The target was the head-tail adaptor protein from Martelella.

Target sequence: MQALDPGAFSVRLELLSPVSVSDGQGGAEISYSLVERLWARLEPVSIGFDEEANGSVVRVTHEIWMRARSDLAPGMRLRMGSRNFAINGWRDPDETGRYTVCRTEEVGL

Starting nanobody (VHH), numbered sequentially along the chain: QLQLQESGPGLVKPSETLSLTCTVSGGSISSSDYAWGWIRQPPGKGLEWIGHIDDEGLTDYNPSLENRVTISVDTSKNQFSLKLSSVTAADTAVYYCARKPYLEPSLESSLVRGQGTLVTVSS

Predicted starting complex, target first:
């Protein structure tokens, strides 16, 4: 089974949404709750940098392919076991409505 | 020792449904570490991924087949199955069931598969 076959979304990931959780001292910390498990394909990229309109630079380490979905939002992550990937953006790669590709940075190495 | 064995009819008529069962022995299909899948090899061609399912019923299918494919799991019988509807001669192939760790990005070196069964679609 070939890693580049679009039909081989063979890695199971967890889509996580950020939530504010009280720290017990009157403040809040960000934690993550599970939205859904999904099948995906991870494609490592050469470490790339995107420039935002405000001059910020966003590091991209992986493109992660999945079936199309409409519930992605800023601040979400994808998790593979102990590995976490911050979602920097997403697109429909072939404009068919069948797939979503997330541009991600692996964090918490 | 883990073994996977395909079973089902070797001959299916056009327009009918191809139905195969994989029986797992020497291991448990309800393990949360693995996905269970089907691949096929048409005569003279390479391997083609059909789809897979995990222990909780989460499926993914080859987009070229997804409208005709159903994979299901029966943990009480330690079996999972393939149904492929509306078959044509192009669906003639050797069909294999397989097990794969779901956290492994690399596919072929981690795959455990059965011996395969030829299914011919013919009048």
């Amino acid at each position: 089974m070939q890693a580049l076959d679009p039909g081989a979304f063979s890695v199971r990931l967890e889509l996580l949404s950020p939530v504010s959780v009280s720290d017990g001292q009157g403040g809040a910390e960000i934690s993550y709750s599970l939205v859904e498990r999904l099948w995906a394909r991870l494609e490592p990229v050469s470490i790339g940098f995107d420039e935002e309109a405000n001059g910020s630079v966003v590091r991209v380490t992986h493109e992660i392919w999945m079936r199309a979905r409409s519930d992605l939002a800023p601040g979400m992550r994808l998790r593979m076991g102990s590995r976490n990937f911050a979602i920097n953006g997403w697109r429909d790669p072939d404009e068919t409505g069948r797939y979503t590709v997330c541009r991600t940075e692996e964090v918490g190495l | 020792q883990l073994q996977l064995q395909e079973s089902g009819p070797g001959l299916v008529k056009p327009s009918e449904t191809l139905s195969l069962t994989c029986t797992v022995s020497g291991g448990s299909i309800s393990s949360s570490d693995y996905a269970w899948g089907w691949i096929r090899q048409p005569p003279g061609k390479g391997l083609e991924w059909i789809g897979h399912i995990d222990d909780e019923g989460l499926t993914d299918y080859n987009p070229s087949l997804e409208n005709r494919v159903t994979i299901s799991v029966d943990t009480s019988k330690n079996q999972f199955s393939l149904k492929l509807s509306s078959v044509t001669a192009a669906d003639t192939a050797v069909y294999y069931c397989a097990r794969k760790p779901y956290l492994e990005p690399s596919l072929e070196s981690s795959l455990v598969r059965g011996q395969g069964t030829l299914v011919t679609v013919s009048s």

Every structure and binding change described here was computed from predicted interfaces, not measured.

Swapped into the starting design, which served as the first reference, L107P did not alter predicted binding. Neither leucine nor proline at this CDR3 position kept steady contact with the target. A few contacts disappeared elsewhere, including a salt bridge from binder Glu66 to target Arg67, at no apparent cost. The swap was not kept.

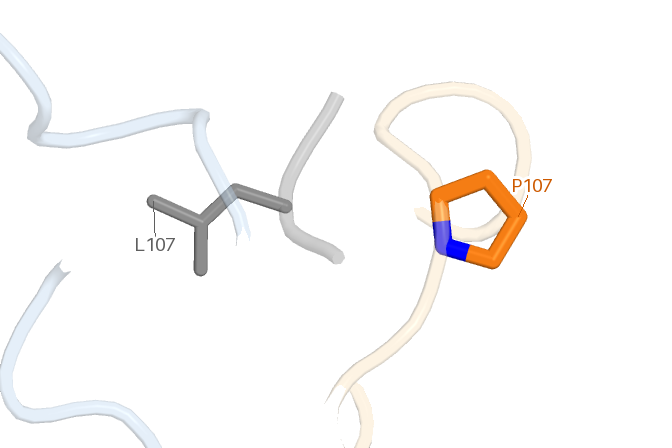
L107P, with the old binder laid onto the new pose, the old side chain gray and the new orange; target residues, blue in close-ups, are too distant to appear. Dashes in these pictures mark polar contacts in a single prediction; the text counts only contacts that most of the models share.

The short version for Y102F: likely no change in binding. Tyr102 in CDR3 had rested against target Arg12 and Trp39 and hydrogen-bonded to Arg12, including backbone to backbone. Phenylalanine kept only the packing, which suggested that the tyrosine's hydrogen bonds added little in this setting.

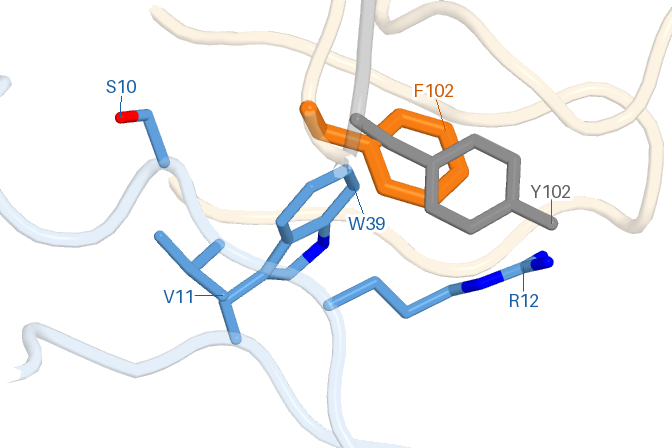
Y102F beside target Ser10, Val11, Arg12 and Trp39.

Engineered into the reference, D54I loosened modelled binding. Asp54 in CDR2 had formed a salt bridge with target Arg12 and leaned on target Trp39. The variant could not be placed with confidence, so its contacts were unknown, but removing the arginine's charged partner was a plausible cause.

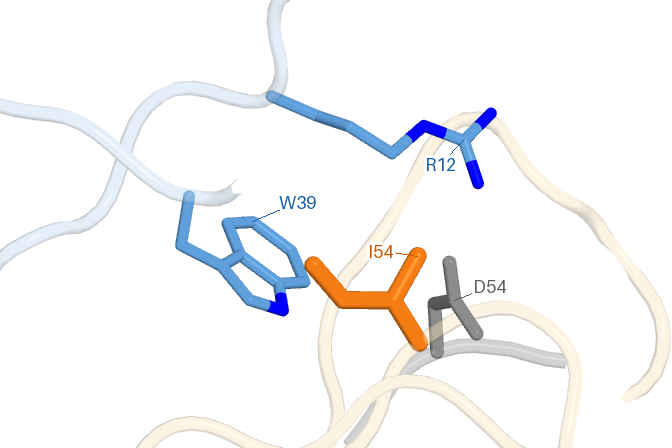
D54I laid onto the earlier design's pose, with target Arg12 and Trp39.

L107I was probably indistinguishable from the reference. Isoleucine, like the leucine it replaced, made no lasting contact with the target, so moving the side chain's branch point presumably had little to disturb.

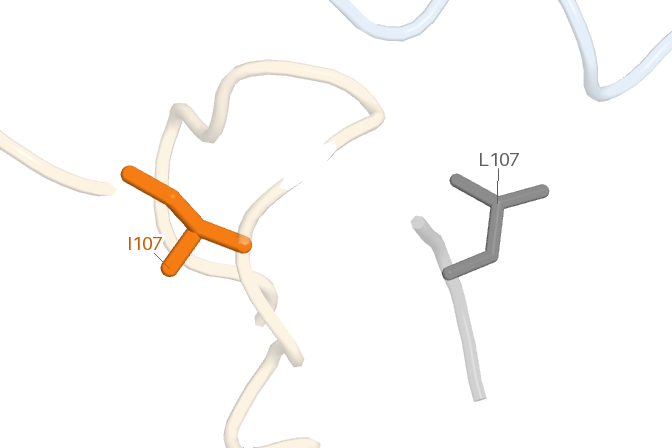
L107I, with the old binder laid onto the new pose and no target residue near enough to draw.

T59A seemed to help predicted binding, and this design became the reference. Threonine and alanine at this CDR2 position both only grazed target Trp39, so the contacts did not explain the gain. The smaller side chain may have helped its binder neighbours, Leu58 and Asp60, settle against the target.

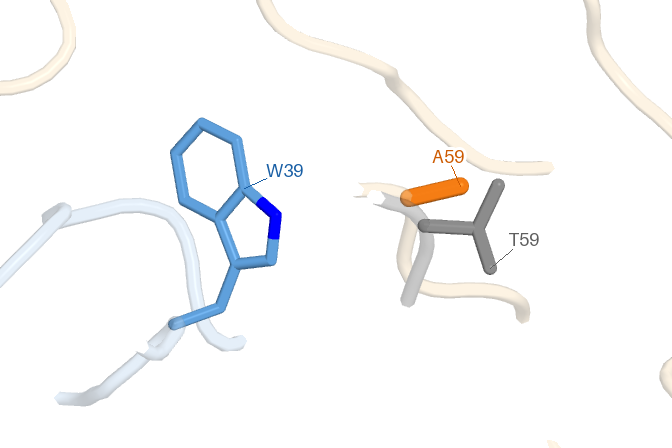
T59A near target Trp39.

With L103Y introduced, the binder's computed affinity fell. Leu103 in CDR3 had packed against target Met80, and tyrosine did the same, leaving no lost contact to blame. A compact aliphatic group may simply have suited the methionine better than a rigid ring with a polar tip.

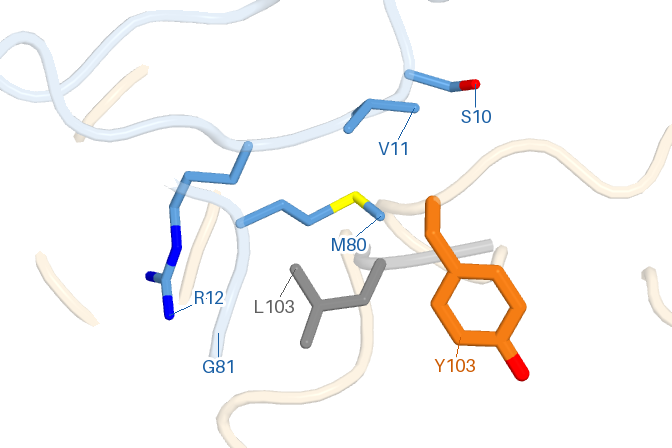
L103Y with target Met80, Gly81 and Ser10 through Arg12.

Swapped into the reference together, E56L+L107F impaired predicted binding. Glu56 in CDR2 had formed a salt bridge with target Arg37, which the uncharged leucine merely brushed. Binder Leu107 lay against target Leu4 and Ser10 in the current reference, whereas phenylalanine found no stable contact. Binder Tyr102 also lost its hydrogen bonds to target Arg12. Either swap could have been responsible.

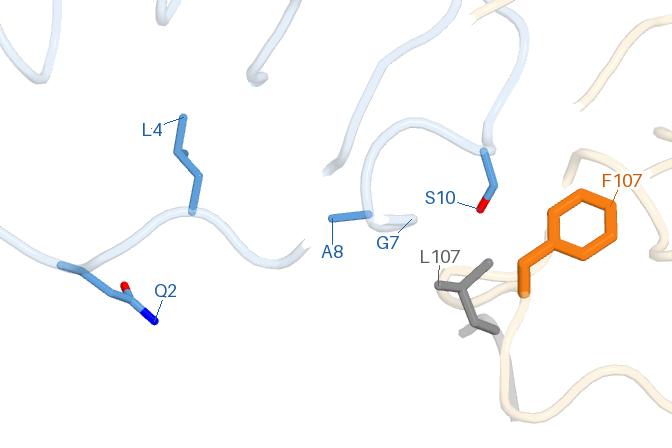
L107F with target Gln2, Leu4, Gly7, Ala8 and Ser10.

In short, L58Y likely made binding much worse. Leu58 in CDR2 had nestled among target Arg12, Arg37, Leu38 and Trp39, with its backbone hydrogen-bonded to Trp39. No reliable pose emerged for the variant. A reasonable inference was that such a closely surrounded site had no room for tyrosine's longer ring.

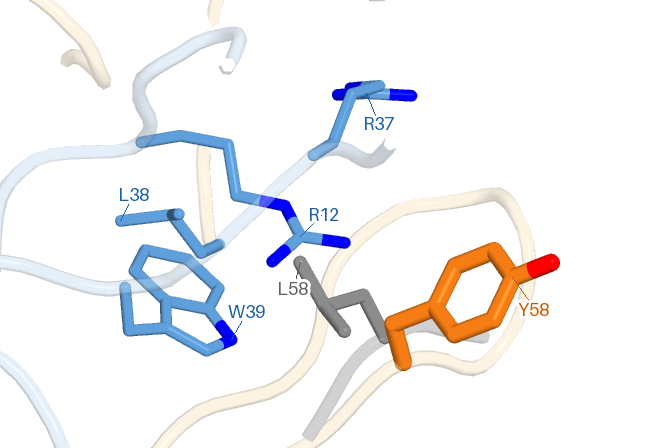
L58Y among target Arg12, Arg37, Leu38 and Trp39.

Built into the reference, P105F weakened modelled binding. Pro105 in CDR3 had sat against target Val11 and Met80, but phenylalanine, despite its larger nonpolar surface, made no consistent contact. The backbone hydrogen bond between binder Tyr102 and target Arg12 also vanished. Proline restricts the backbone, so its removal may have changed how the loop met the target.

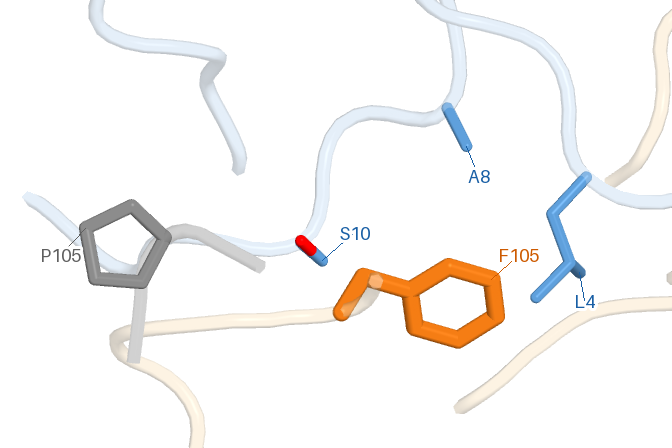
P105F, with the old binder laid onto the new pose, near target Leu4, Ala8 and Ser10.

The H52L+D60F design probably bound far more loosely than the reference. In CDR2, His52 had hydrogen-bonded to the backbone of target Phe9 and touched target Ser10 and Trp39, while Asp60 had met the same tryptophan and formed a salt bridge with target Arg67. Neither nonpolar replacement could supply those polar interactions. The variant's pose was uncertain, however, and the two swaps' effects could not be separated.

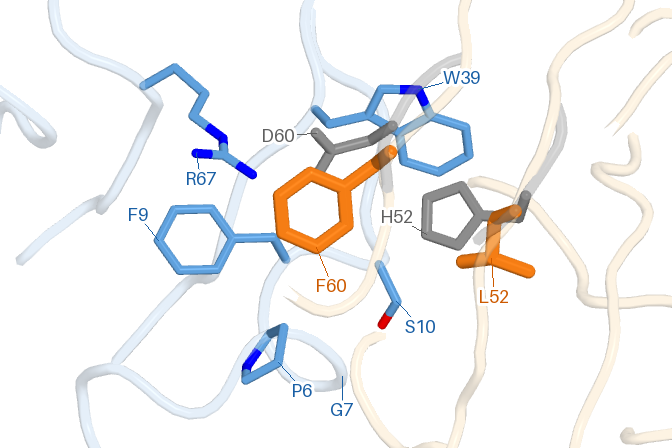
H52L+D60F with target residues including Phe9, Ser10, Trp39 and Arg67.

Y102V+L107P appeared to help predicted binding greatly, and both swaps joined T59A in the reference. Binder Val102 retained the packing against target Arg12 and Trp39 and the backbone-to-backbone hydrogen bond with Arg12, giving up tyrosine's additional bond. Binder Pro107 rested on target Ala8, where leucine had met Leu4 and Ser10. Target Arg12 also gained a backbone hydrogen bond from binder Ser32 and a salt bridge from binder Asp55, while binder Asp54 came away from target Trp39.

The smaller valine may have let the other loops close around the arginine. L107P alone had been neutral in the starting design, which pointed toward valine, but the background had since changed and this comparison could not assign the credit.

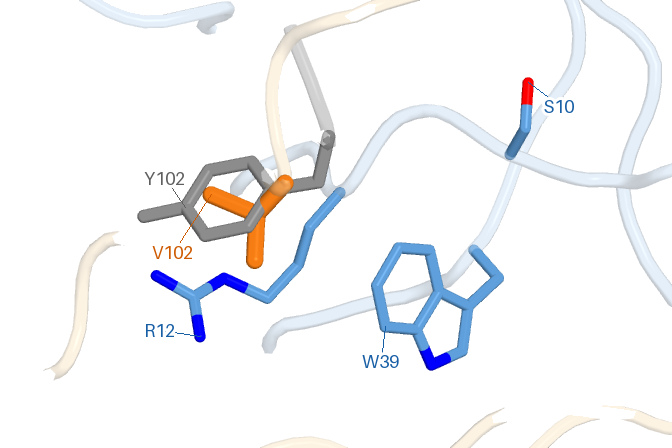
Y102V beside target Ser10, Arg12 and Trp39.

With K100I+P105T introduced, expected affinity dropped. In CDR3, Lys100 had packed against target Ser10 and hydrogen-bonded to its backbone, whereas isoleucine, with no side-chain donor, scarcely reached it. Binder Pro105 had made a backbone hydrogen bond to that serine and touched target Val11, but threonine only skimmed target Arg12. New contacts elsewhere, including a backbone bond from binder Leu103 to target Ser10, evidently did not compensate for the pair.

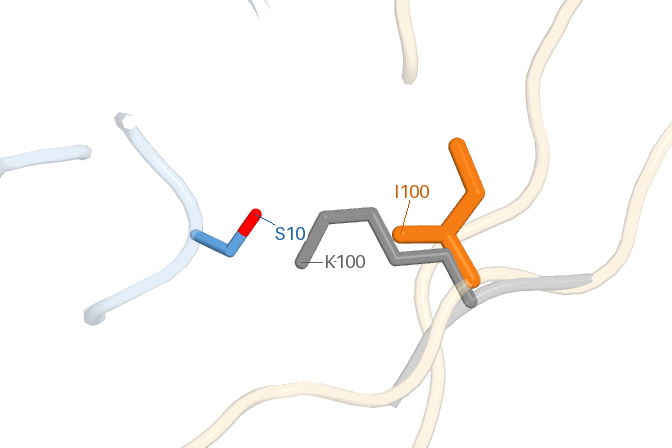
K100I, with the old binder laid onto the new pose, beside target Ser10.

Swapped into the reference, V102E severely impaired computed binding. Glutamate formed a salt bridge with target Arg12 and bonded to its backbone, but lost valine's backbone-to-backbone pairing and its contact with target Trp39. The pose shifted, and binder Glu66 lost its salt bridge to target Arg67. An attractive charge pair apparently could not make up for disturbing the wider fit.

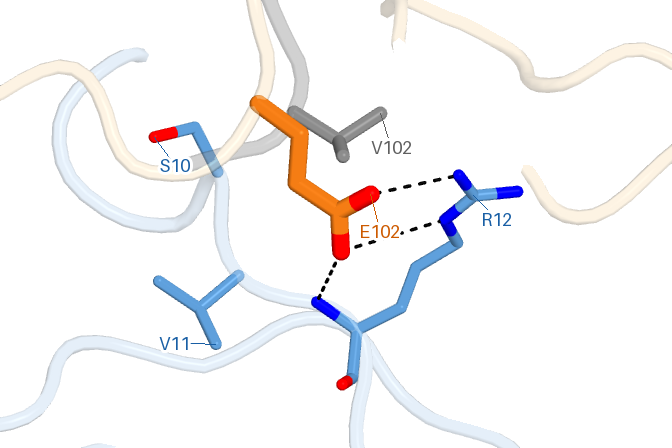
V102E, with the old binder laid onto the new pose, near target Ser10, Val11 and Arg12.

The short version for S32E: likely better binding, and a new reference. Both residues at this CDR1 position hydrogen-bonded to target Arg12 through their backbone. Meanwhile, binder Asp55 and Glu56 lost their salt bridges to target Arg12 and Arg37, respectively. Extra negative charge near Arg12 may have helped, but the contacts themselves did not account for the gain.

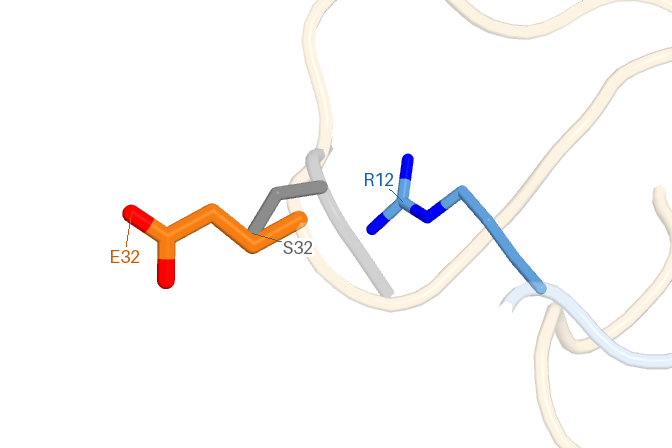
S32E beside target Arg12.

Engineered into the reference, P107Y preserved modelled binding. Binder Pro107 had lain against target Ala8 and Ser10, while tyrosine made only glancing contact with Ala8. That packing therefore seemed to count for little, in line with the earlier single swaps here. Proline stayed.

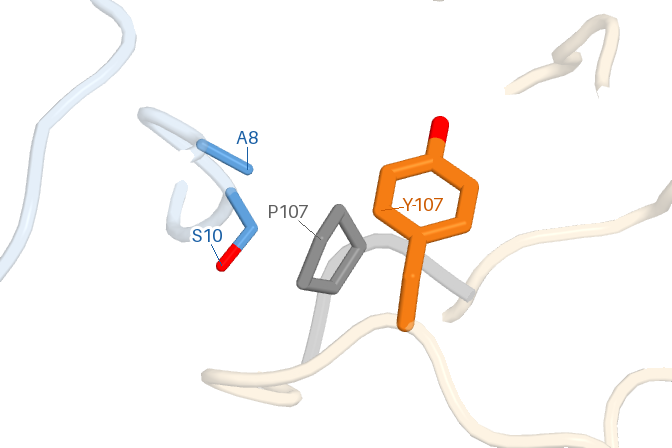
P107Y near target Ala8 and Ser10.

E32T+V102P probably left binding much looser than in the reference. Binder Thr32 lost the backbone bond to target Arg12, and binder Pro102 left target Arg12 and Trp39, only brushing Ser10 and Val11. The pose shifted too. Proline lacks a backbone NH and constrains the chain, which could have disrupted pairing with Arg12, although the threonine may have shared the blame.

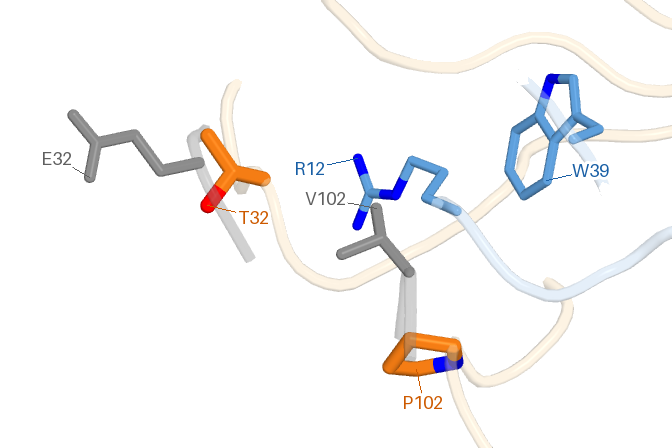
E32T+V102P with target Arg12 and Trp39.

V102Y seemed to hurt predicted binding badly. The restored tyrosine kept valine's contacts and added a hydrogen bond to target Arg12. Elsewhere, though, binder Glu32, Trp49 and Asp60 lost contacts with target Arg12, Ala8 and Phe9, respectively, while some others formed. This reversal isolated valine as important in this background, perhaps because its small size let the surrounding residues fit better.

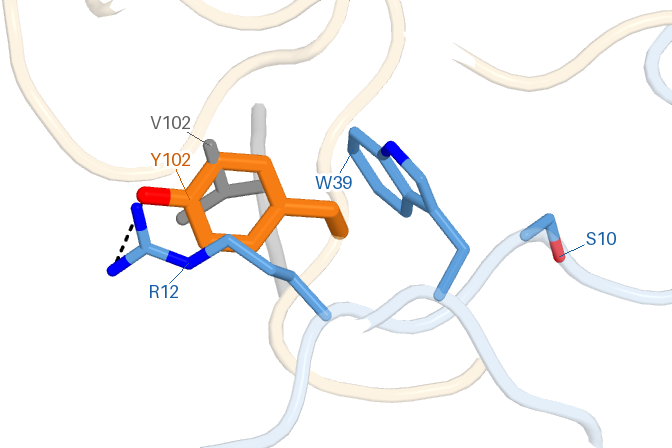
V102Y beside target Ser10, Arg12 and Trp39.

With A59M introduced, computed affinity fell. Methionine, like alanine, hardly touched target Trp39. Binder Asp55 and Glu56 regained their salt bridges and binder Pro107 left target Ala8, which offered no clear explanation. Together with T59A, the result suggested a preference for a small side chain here.

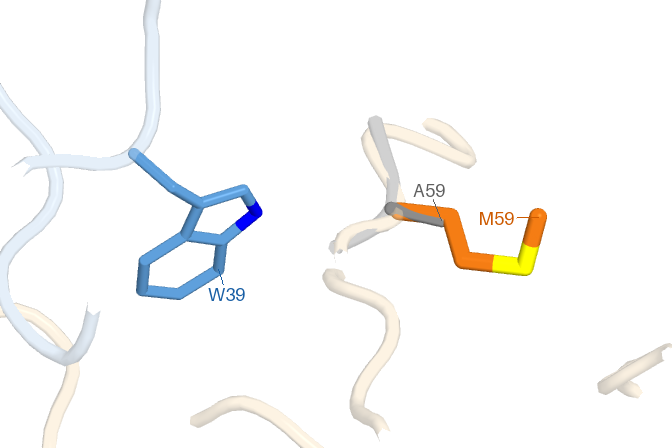
A59M near target Trp39.

The best design overall carried S32E+T59A+Y102V+L107P. It was predicted to bind far better than the starting nanobody, and its interface was modelled with confidence.

Final sequence: QLQLQESGPGLVKPSETLSLTCTVSGGSISSEDYAWGWIRQPPGKGLEWIGHIDDEGLADYNPSLENRVTISVDTSKNQFSLKLSSVTAADTAVYYCARKPVLEPSPESSLVRGQGTLVTVSS

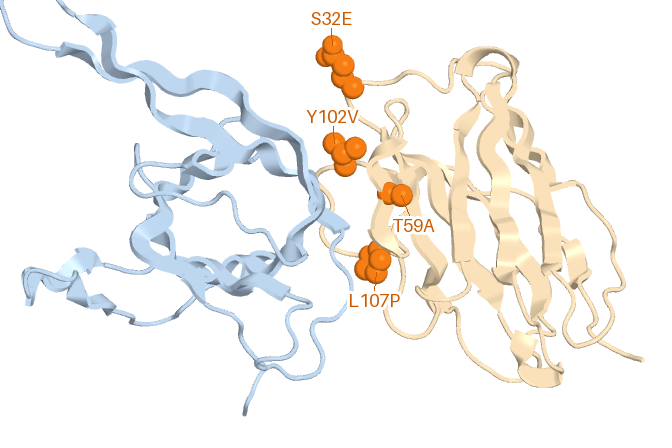
The final complex, with the target pale blue, the binder pale orange and the side chains of S32E+T59A+Y102V+L107P as orange spheres.

The predictions favored a binder that fitted closely around target Arg12 and Trp39, followed the target's Ala8 to Ser10 stretch, and offered acidic partners to target Arg67. In CDR2, that meant leucine at 58, aspartate at 54 and a small alanine at 59. Binder His52, Asp60 and Lys100 supplied polar contacts that looked worth keeping, although each was changed only as part of a pair. Binder Ala35, Trp49, Tyr61 and Glu66 also contacted the target but were never varied.

In CDR3, the predictions favored a compact, nonpolar valine at 102, able to pair its backbone with target Arg12 while touching Trp39, along with leucine at 103 and proline at 105. Glutamate was preferred to serine at 32 in CDR1, and position 107 tolerated several side chains. The changes to avoid were aromatic rings at binder positions 58, 103 and 105, tyrosine or glutamate in place of Val102, more bulk at 59, and nonpolar replacements for the polar contacts of CDR2. An added salt bridge or hydrogen bond did not reliably improve predicted binding when the surrounding fit changed with it.